User: The target is the uncharacterized protein Rv0034 from Mycobacterium tuberculosis.

Target sequence: MTDDADLDLVRRTFAAFARGDLAELTQCFAPDVEQFVPGKHALAGVFRGVDNVVACLGDTAAAADGTMTVTLEDVLSNTDGQVIAVYRLRASRAGKVLDQREAILVTVAGGRITRLSEFYADPAATESFWA

Starting minibinder sequence: SEEAMDAIKRRRLIKFIKFLIQITSARLADAIDDGDEEGKENFQLIVDVLKEALKFAEDNEDKQKIKRFLRKLKRKYDNERLDVILRVSLVKLN

This is the structural model for those sequences.
Amino acid sequence: MTDDADLDLVRRTFAAFARGDLAELTQCFAPDVEQFVPGKHALAGVFRGVDNVVACLGDTAAAADGTMTVTLEDVLSNTDGQVIAVYRLRASRAGKVLDQREAILVTVAGGRITRLSEFYADPAATESFWA
Amino acid sequence: SEEAMDAIKRRRLIKFIKFLIQITSARLADAIDDGDEEGKENFQLIVDVLKEALKFAEDNEDKQKIKRFLRKLKRKYDNERLDVILRVSLVKLN
């Protein structure tokens, strides 16, 4: 997989998430994909398998009642199947607002995402927002 | 407790289905505006089936009954996008 193809896959994934296109999301992920969502809130955990990962992404979007926006700011890749996506997340729920920069370290193999690890600029705000 | 966890899972499923109805309805409206006949048919089917699934999940507290109903819907329709949606919905009850 070339650097350009890895970047395009990650951009495609973000676009599919923005559209709520679960079928397209499923095609971006390896069947055994693993997602790390740090924290102690109800949406945090380690999710294994494409159906579980897509379910987690859907739960997160649904919890924000359609207010979630994710604005991709940059994607960087190396020759070893690693992509860092930097984006801004904005969302509202239960009278709370989250507006922060986040990052995802993405592992790509065989033209599909095999691992996602999330990083937040403000972990404490993230905990409070999803509580 | 197992009962408390089942209630949480059911509530999350209901919220997920409601969200998908909202998003799919918006995509249906776009397909209508764009004259996309394939999209209209596809998104309308998904909305209709999700409404049926939502009503059943709202009317039944038994996790196993909801799972059986979702599996029935999955078998009834030959639609790739709907199949993914229902398969993902089922894992929420695991």
């Amino acid at each position: 997989m070339t650097d350009d193809a890895d970047l395009d896959l990650v951009r495609r994934t973000f676009a599919a998430f923005a559209r709520g296109d679960l079928a397209e999301l499923t095609q971006c992920f390896a069947p055994d994909v693993e997602q790390f969502v740090p924290g102690k809130h109800a949406l945090a955990g380690v999710f294994r398998g494409v159906d579980n990962v897509v379910a987690c992404l859907g739960d997160t979007a649904a919890a924000a009642d359609g207010t979630m926006t994710v604005t991709l700011e940059d994607v960087l890749s190396n020759t070893d199947g690693q992509v860092i996506a930097v984006y801004r997340l904005r969302a509202s729920r239960a009278g709370k607002v989250l507006d922060q920069r986040e990052a995802i370290l993405v592992t790509v193999a065989g033209g599909r995402i095999t691992r996602l690890s999330e990083f937040y600029a403000d972990p404490a705000a993230t905990e409070s927002f999803w509580a | 407790s197992e009962e408390a966890m089942d209630a949480i899972k059911r509530r999350r499923l209901i919220k997920f289905i409601k969200f998908l109805i909202q998003i799919t309805s918006a995509r249906l409206a776009d397909a209508i505006d764009d004259g996309d006949e394939e999209g209209k048919e596809n998104f309308q089917l998904i909305v209709d089936v999700l409404k049926e699934a939502l009503k059943f999940a709202e009317d039944n507290e038994d996790k196993q009954k909801i799972k059986r109903f979702l599996r029935k819907l999955k078998r009834k329709y030959d639609n790739e996008r709907l199949d993914v949606i229902l398969r993902v919905s089922l894992v929420k009850l695991n």

Model: All structures and binding effects here are model predictions, so experiments might show something different.

User: What does I23K do in the binder's first helix?

Model: It is predicted to weaken binding. I23 rests against target G20, whereas the lysine hydrogen bonds to the backbone of target A18. Nearby, binder K15 loses contact with target A62 and A63, and binder F19 with target G66. The new bond may not repay the lost packing. The starting design remains the incumbent.

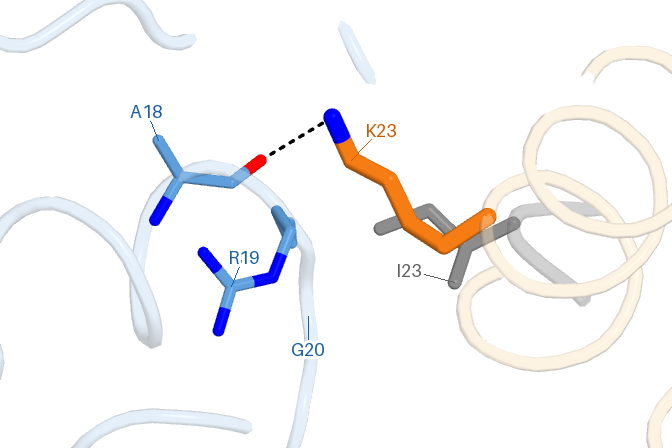
I23K beside target A18, R19 and G20, with the old side chain gray, the new one orange and target residues blue. Throughout, dashed lines are the polar contacts of just the one model drawn; the text follows the consensus of the predictions, so the two can differ.

User: And V91T, in the binder's fourth helix?

Model: Predicted affinity is lower. Threonine touches target D51 as valine does, but replaces a methyl group with a hydroxyl, which may be costly to shield from water. Binder K92 gains packing against target D59 while losing its hydrogen bond to the target's A55 backbone. Binder K15 and F16 also lose touch with target A62 and L22, respectively.

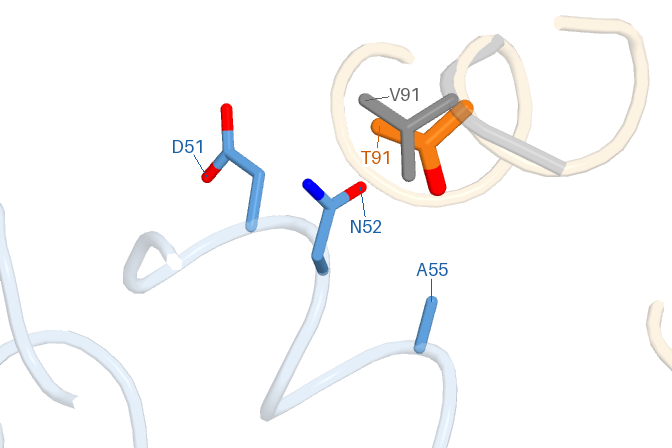
V91T with target D51, N52 and A55.

User: How does R12N fare in helix 1?

Model: This design is predicted to bind far worse. R12 only grazes target A42, yet with asparagine the binder has no reliable placement. Arginine's length or charge may matter, but such a faint contact does not explain the size of the loss.

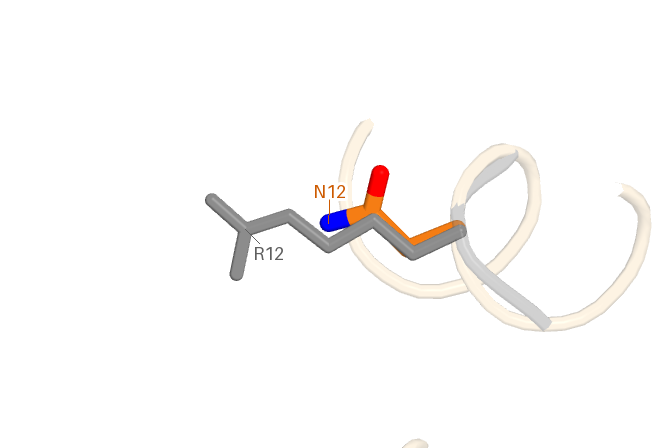
R12N, with the old binder overlaid on the new placement and no target residue close enough to draw.

User: What about R12K?

Model: That is also a large predicted loss. The light touch on target A42 again gives way to an uncertain placement. Since lysine is also positive, charge alone seems insufficient, and arginine's reach or broad hydrogen-bonding tip may count.

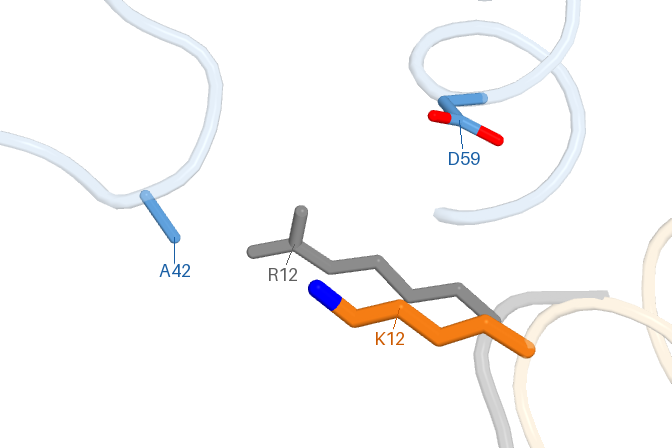
R12K with target A42 and D59.

User: What happens with I23K and K92F together?

Model: The pair gives a large predicted gain and becomes the incumbent. Binder K23 hydrogen bonds to the target's A18 backbone and lies against R19 and G20. In helix 4, K92F gives up a salt bridge to target D59 and a hydrogen bond to the A55 backbone, and the ring rests on both residues. Binder R12 now pairs with D59, while binder V88 and V91 gain contact with target L22 and A55, respectively. Binder K15 and F19 lose the same contacts as with I23K alone.

Because I23K alone is a predicted loss, K92F makes the difference in this background, perhaps by covering the target's helix and leaving D59 to R12. Whether K23 helps once F92 is present is untested.

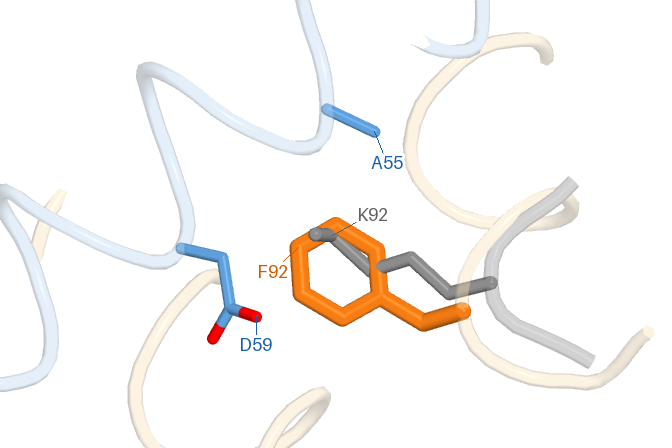
K92F with target A55 and D59.

User: From that incumbent, what does R87K do?

Model: It is predicted to weaken binding greatly. R87, in helix 4, lies against target D51 and forms a salt bridge with it. Lysine keeps the charge, but the binder's position becomes uncertain, suggesting that the geometry of arginine's flat guanidinium group suits this carboxylate.

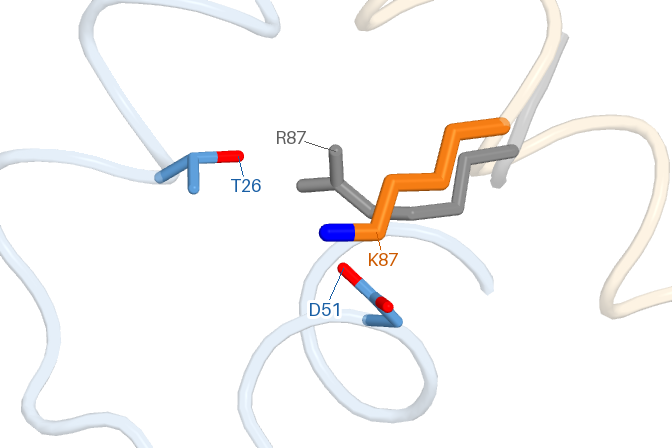
R87K with target T26 and D51.

User: And K15L with Q22N, both in helix 1?

Model: Predicted affinity is about the same, so the incumbent stays. K15L trades a salt bridge with target D65 for a faint touch on A62, and Q22N removes a marginal contact with target G66. Binder R12 also loses a hydrogen bond to the target's A42 backbone, and binder V91 its contact with target N52. These interactions look dispensable, although the two changes could offset each other.

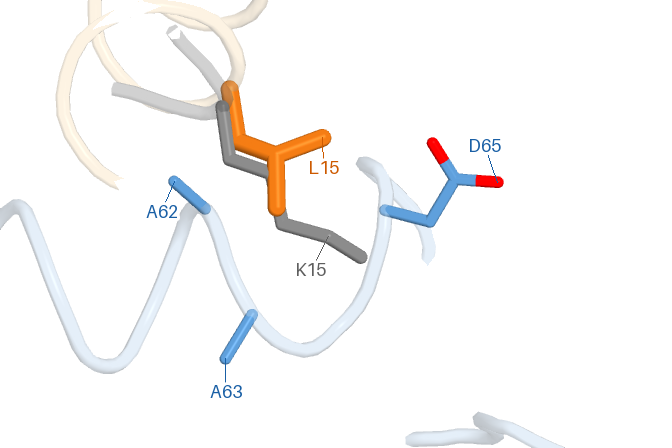
K15L with target A62, A63 and D65.

User: What about R12S combined with F92N?

Model: The design is predicted to bind far worse, with no dependable arrangement on the target. In the incumbent, R12 bonds to target D59 and the A42 backbone, while F92 covers target A55 and D59. Short polar side chains probably supply neither the reach nor the packing, but the loss cannot be assigned to either change alone.

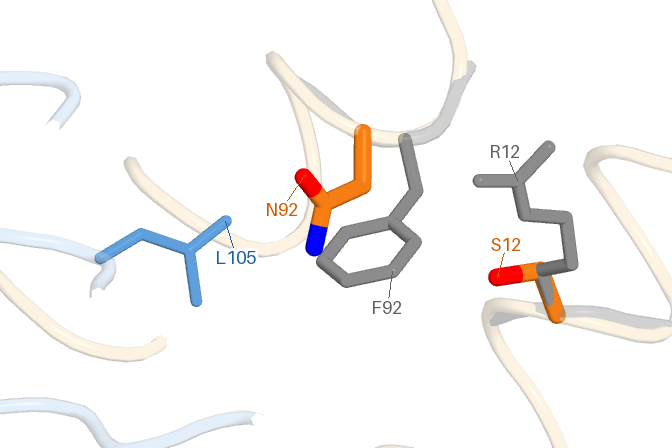
R12S and F92N with target L105, the old binder overlaid on the new placement.

User: How does R87Y compare with the incumbent?

Model: Its predicted affinity is far lower. Tyrosine cannot form the salt bridge to target D51, and the binder has no clear seat. Taken with R87K, this suggests that the position needs both arginine's charge and its shape.

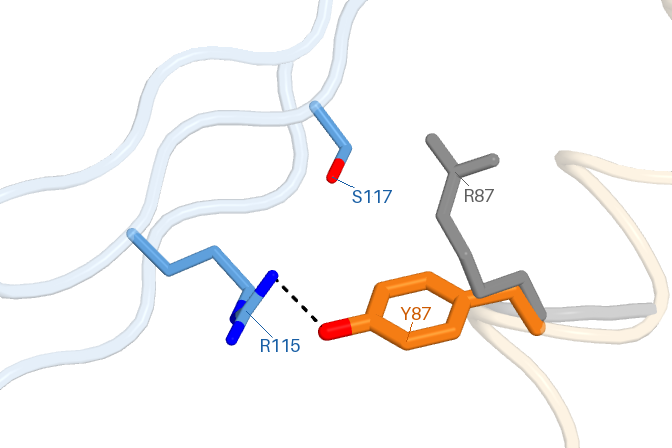
R87Y with target R115 and S117, the old binder superimposed on the new placement.

User: What does Q22A do?

Model: It is predicted to strengthen binding, and this design becomes the incumbent. Q22 only brushes target G66, and alanine makes no lasting target contact, so the contacts do not explain the gain. Alanine favors helices and may steady the binder's first helix, which the asparagine tried earlier would be unlikely to do.

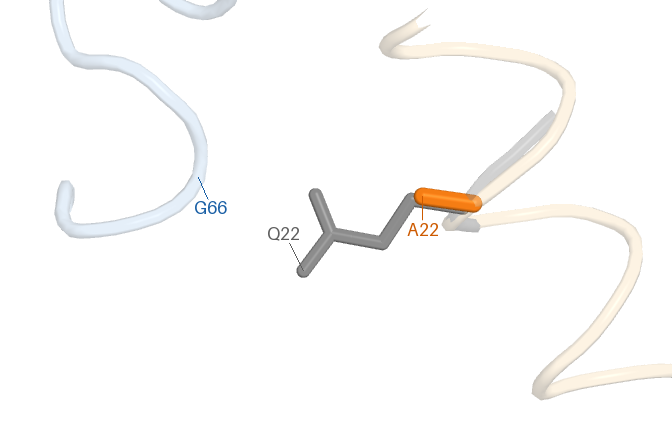
Q22A with target G66.

User: And R81Y, in helix 4?

Model: A large predicted loss follows. R81 forms a salt bridge with target D21 and rests on A23. With tyrosine, the binder sits differently, and Y81 hydrogen bonds to target D74 and touches V86. Those contacts belong to another arrangement and add nothing to the original site.

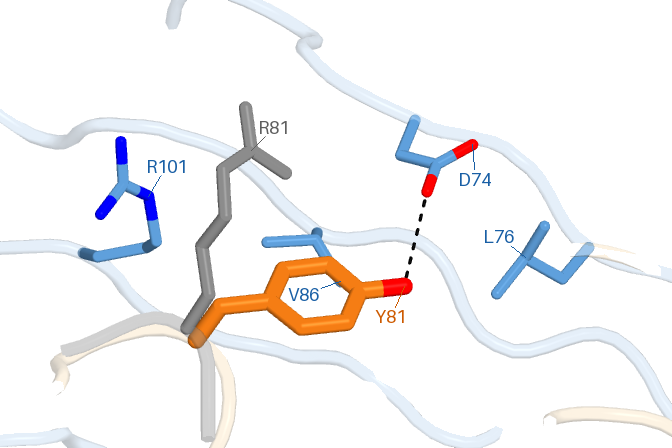
R81Y with target D74, L76, V86 and R101, the old binder overlaid on the new placement.

User: What comes of K15R with I32E, both in helix 1?

Model: Predicted binding is essentially unchanged, and neither change is kept. K15R moves its salt bridge from target D65 to D59 and adds packing against A62 and A63, while binder K23 loses contact with target G20. Binder position 32 makes no persistent target contact with either side chain. The rearrangement may simply be an even trade.

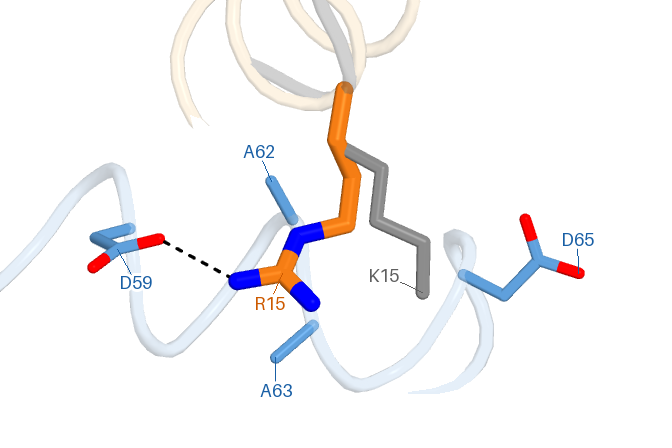
K15R with target D59, A62, A63 and D65.

User: How about F19L in the same helix?

Model: It is predicted to bind much worse. F19 lies over target A61 and A62, whereas the leucine meets target N78 in a different binding arrangement. Leucine is hydrophobic too, so the small alanines may need a broad aromatic face to cover them.

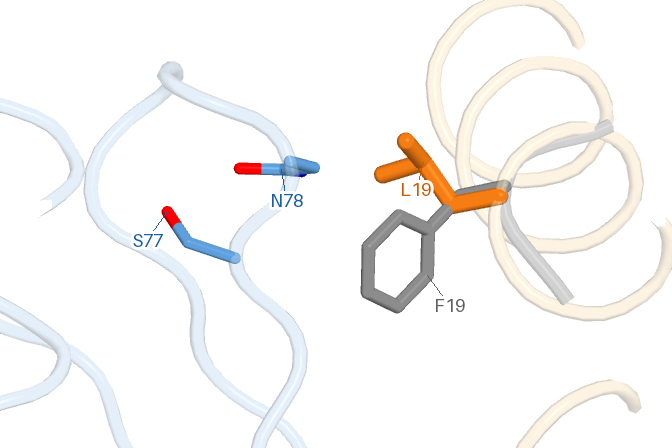
F19L with target S77 and N78, the old binder superimposed on the new placement.

User: What does V91I do?

Model: This change is a predicted loss. In the incumbent, V91 fits against target D51, N52 and A55. Isoleucine keeps D51 and A55 but loses N52, despite being larger. Together with the earlier threonine result, that points to a snug spot suited to a small nonpolar side chain.

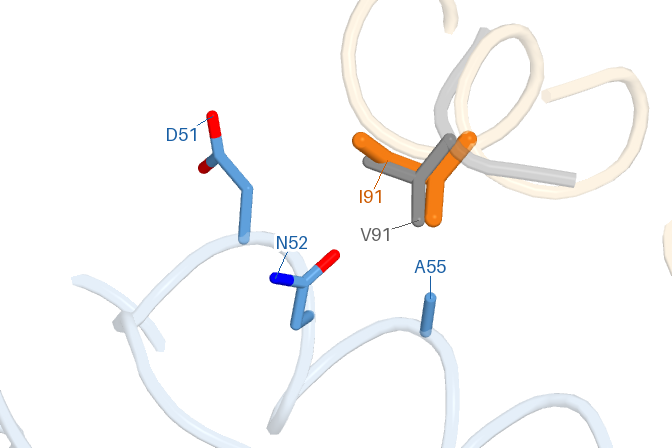
V91I with target D51, N52 and A55.

User: And R81Q?

Model: Predicted affinity holds about level, so the incumbent keeps R81. Glutamine retains the contact with target A23 but loses the salt bridge to D21, while binder E80 gains a hydrogen bond to target Q27. Either the bridge contributes little or the new bond compensates.

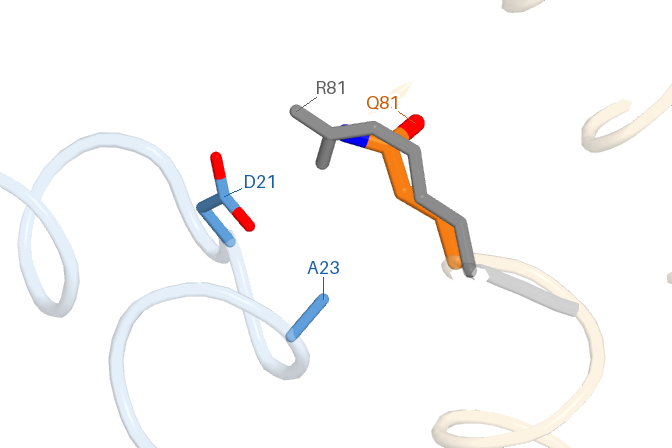
R81Q with target D21 and A23.

User: What about R81H?

Model: There is again no appreciable predicted change, and the incumbent stands. Histidine also keeps target A23 without the D21 bridge, and binder E80 again bonds to target Q27. Lost charge is therefore unlikely to explain the tyrosine result by itself, and tyrosine's bulkier ring may fit poorly here.

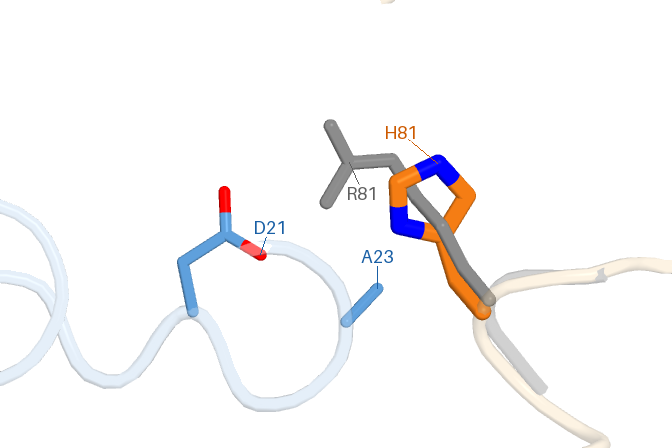
R81H with target D21 and A23.

User: How does V91H fare?

Model: It is predicted to weaken binding sharply. Valine's contacts with target D51, N52 and A55 disappear, and histidine meets target F119 with the binder placed differently. A larger, more polar ring plausibly combines the drawbacks of isoleucine and threonine.

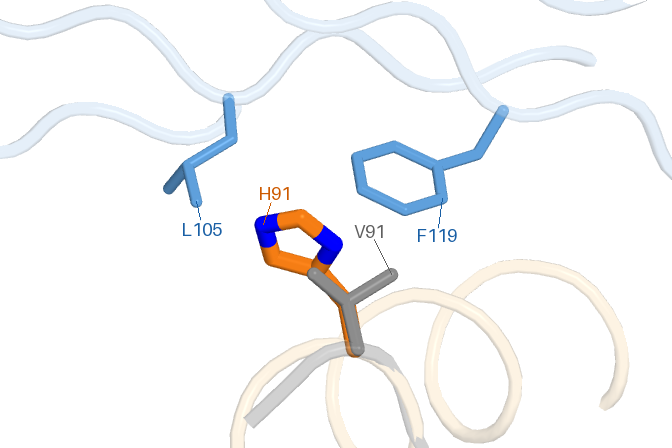
V91H with target L105 and F119, the old binder overlaid on the new placement.

User: And V88E, a turn away in helix 4?

Model: Predicted affinity is much lower. V88 nestles among target L22, V54 and A55, and with glutamate no trustworthy complex emerges. Burying a carboxylate in this nonpolar patch is probably costly, especially on a target helix that already carries acidic D51 and D59.

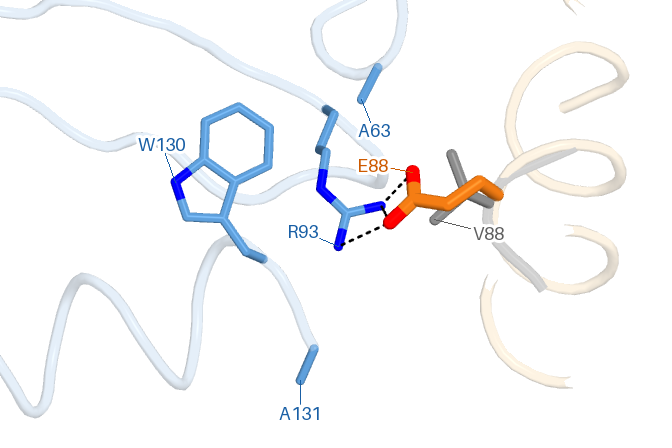
V88E with target A63, R93, W130 and A131, the old binder superimposed on the new placement.

User: What does F19W do?

Model: It brings a slight predicted gain and becomes the incumbent. Tryptophan keeps phenylalanine's contacts with target A61 and A62 and also reaches G20, L22 and G58. Its larger ring appears to span both sides of the site, where glycines and alanines leave room. That agrees with the leucine result in favoring a broad aromatic surface.

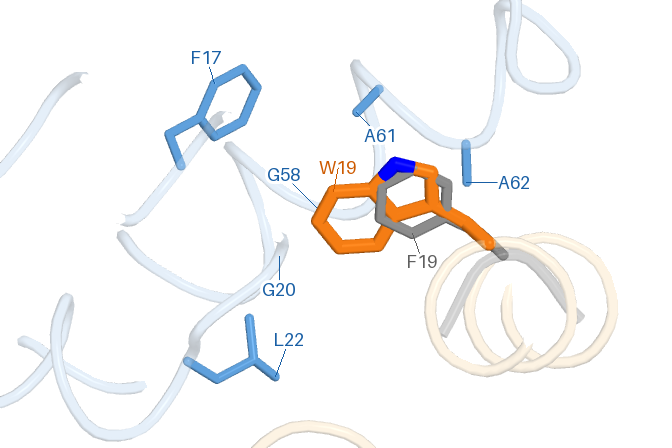
F19W with target F17, G20, L22, G58, A61 and A62.

User: Which design is best overall?

Model: The design carrying F19W, Q22A, I23K and K92F, which is predicted to bind far better than the start and has a confidently modelled interface.

Final sequence: SEEAMDAIKRRRLIKFIKWLIAKTSARLADAIDDGDEEGKENFQLIVDVLKEALKFAEDNEDKQKIKRFLRKLKRKYDNERLDVILRVSLVFLN

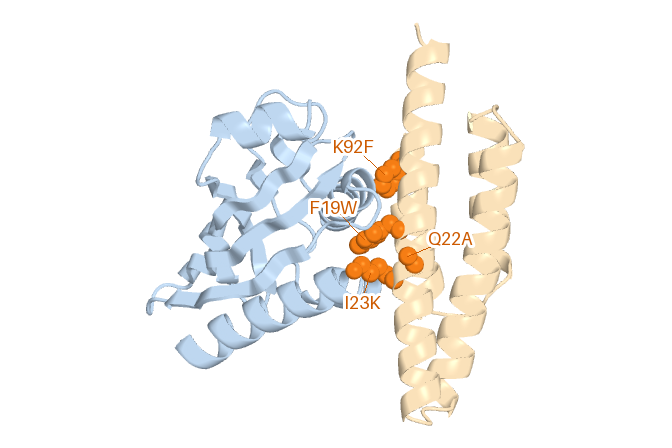
The whole final complex, with the target pale blue, the binder pale orange and side chains that differ from the start as orange spheres.

User: What does this target want from a binder?

Model: The predictions favor a nonpolar center formed by the binder's first and fourth helices. Binder F16, W19, L20, V84, I85 and V88 gather around target L22, while binder V91 and F92 cover target A55. Aromatic rings suit binder positions 19 and 92, the latter judged alongside K23, which bonds to the target's A18 backbone. Valine suits binder positions 88 and 91, and alanine is favored at 22, just off the interface.

Around that center, positive binder side chains meet the target's aspartates: R12 with D59, R87 with D51, K15 with D65, and R27 and R81 with D21. These pairings do not appear equally important. Arginine is strongly favored at 12 and 87, where even lysine is a large predicted loss, whereas 81 accepts glutamine or histidine and 15 seems tolerant in the paired changes tried.

On the binder, the predictions argue against replacing R12 or R87, shrinking the ring at 19 to leucine, placing an acid at 88, making 91 larger or more polar, and putting tyrosine at 81.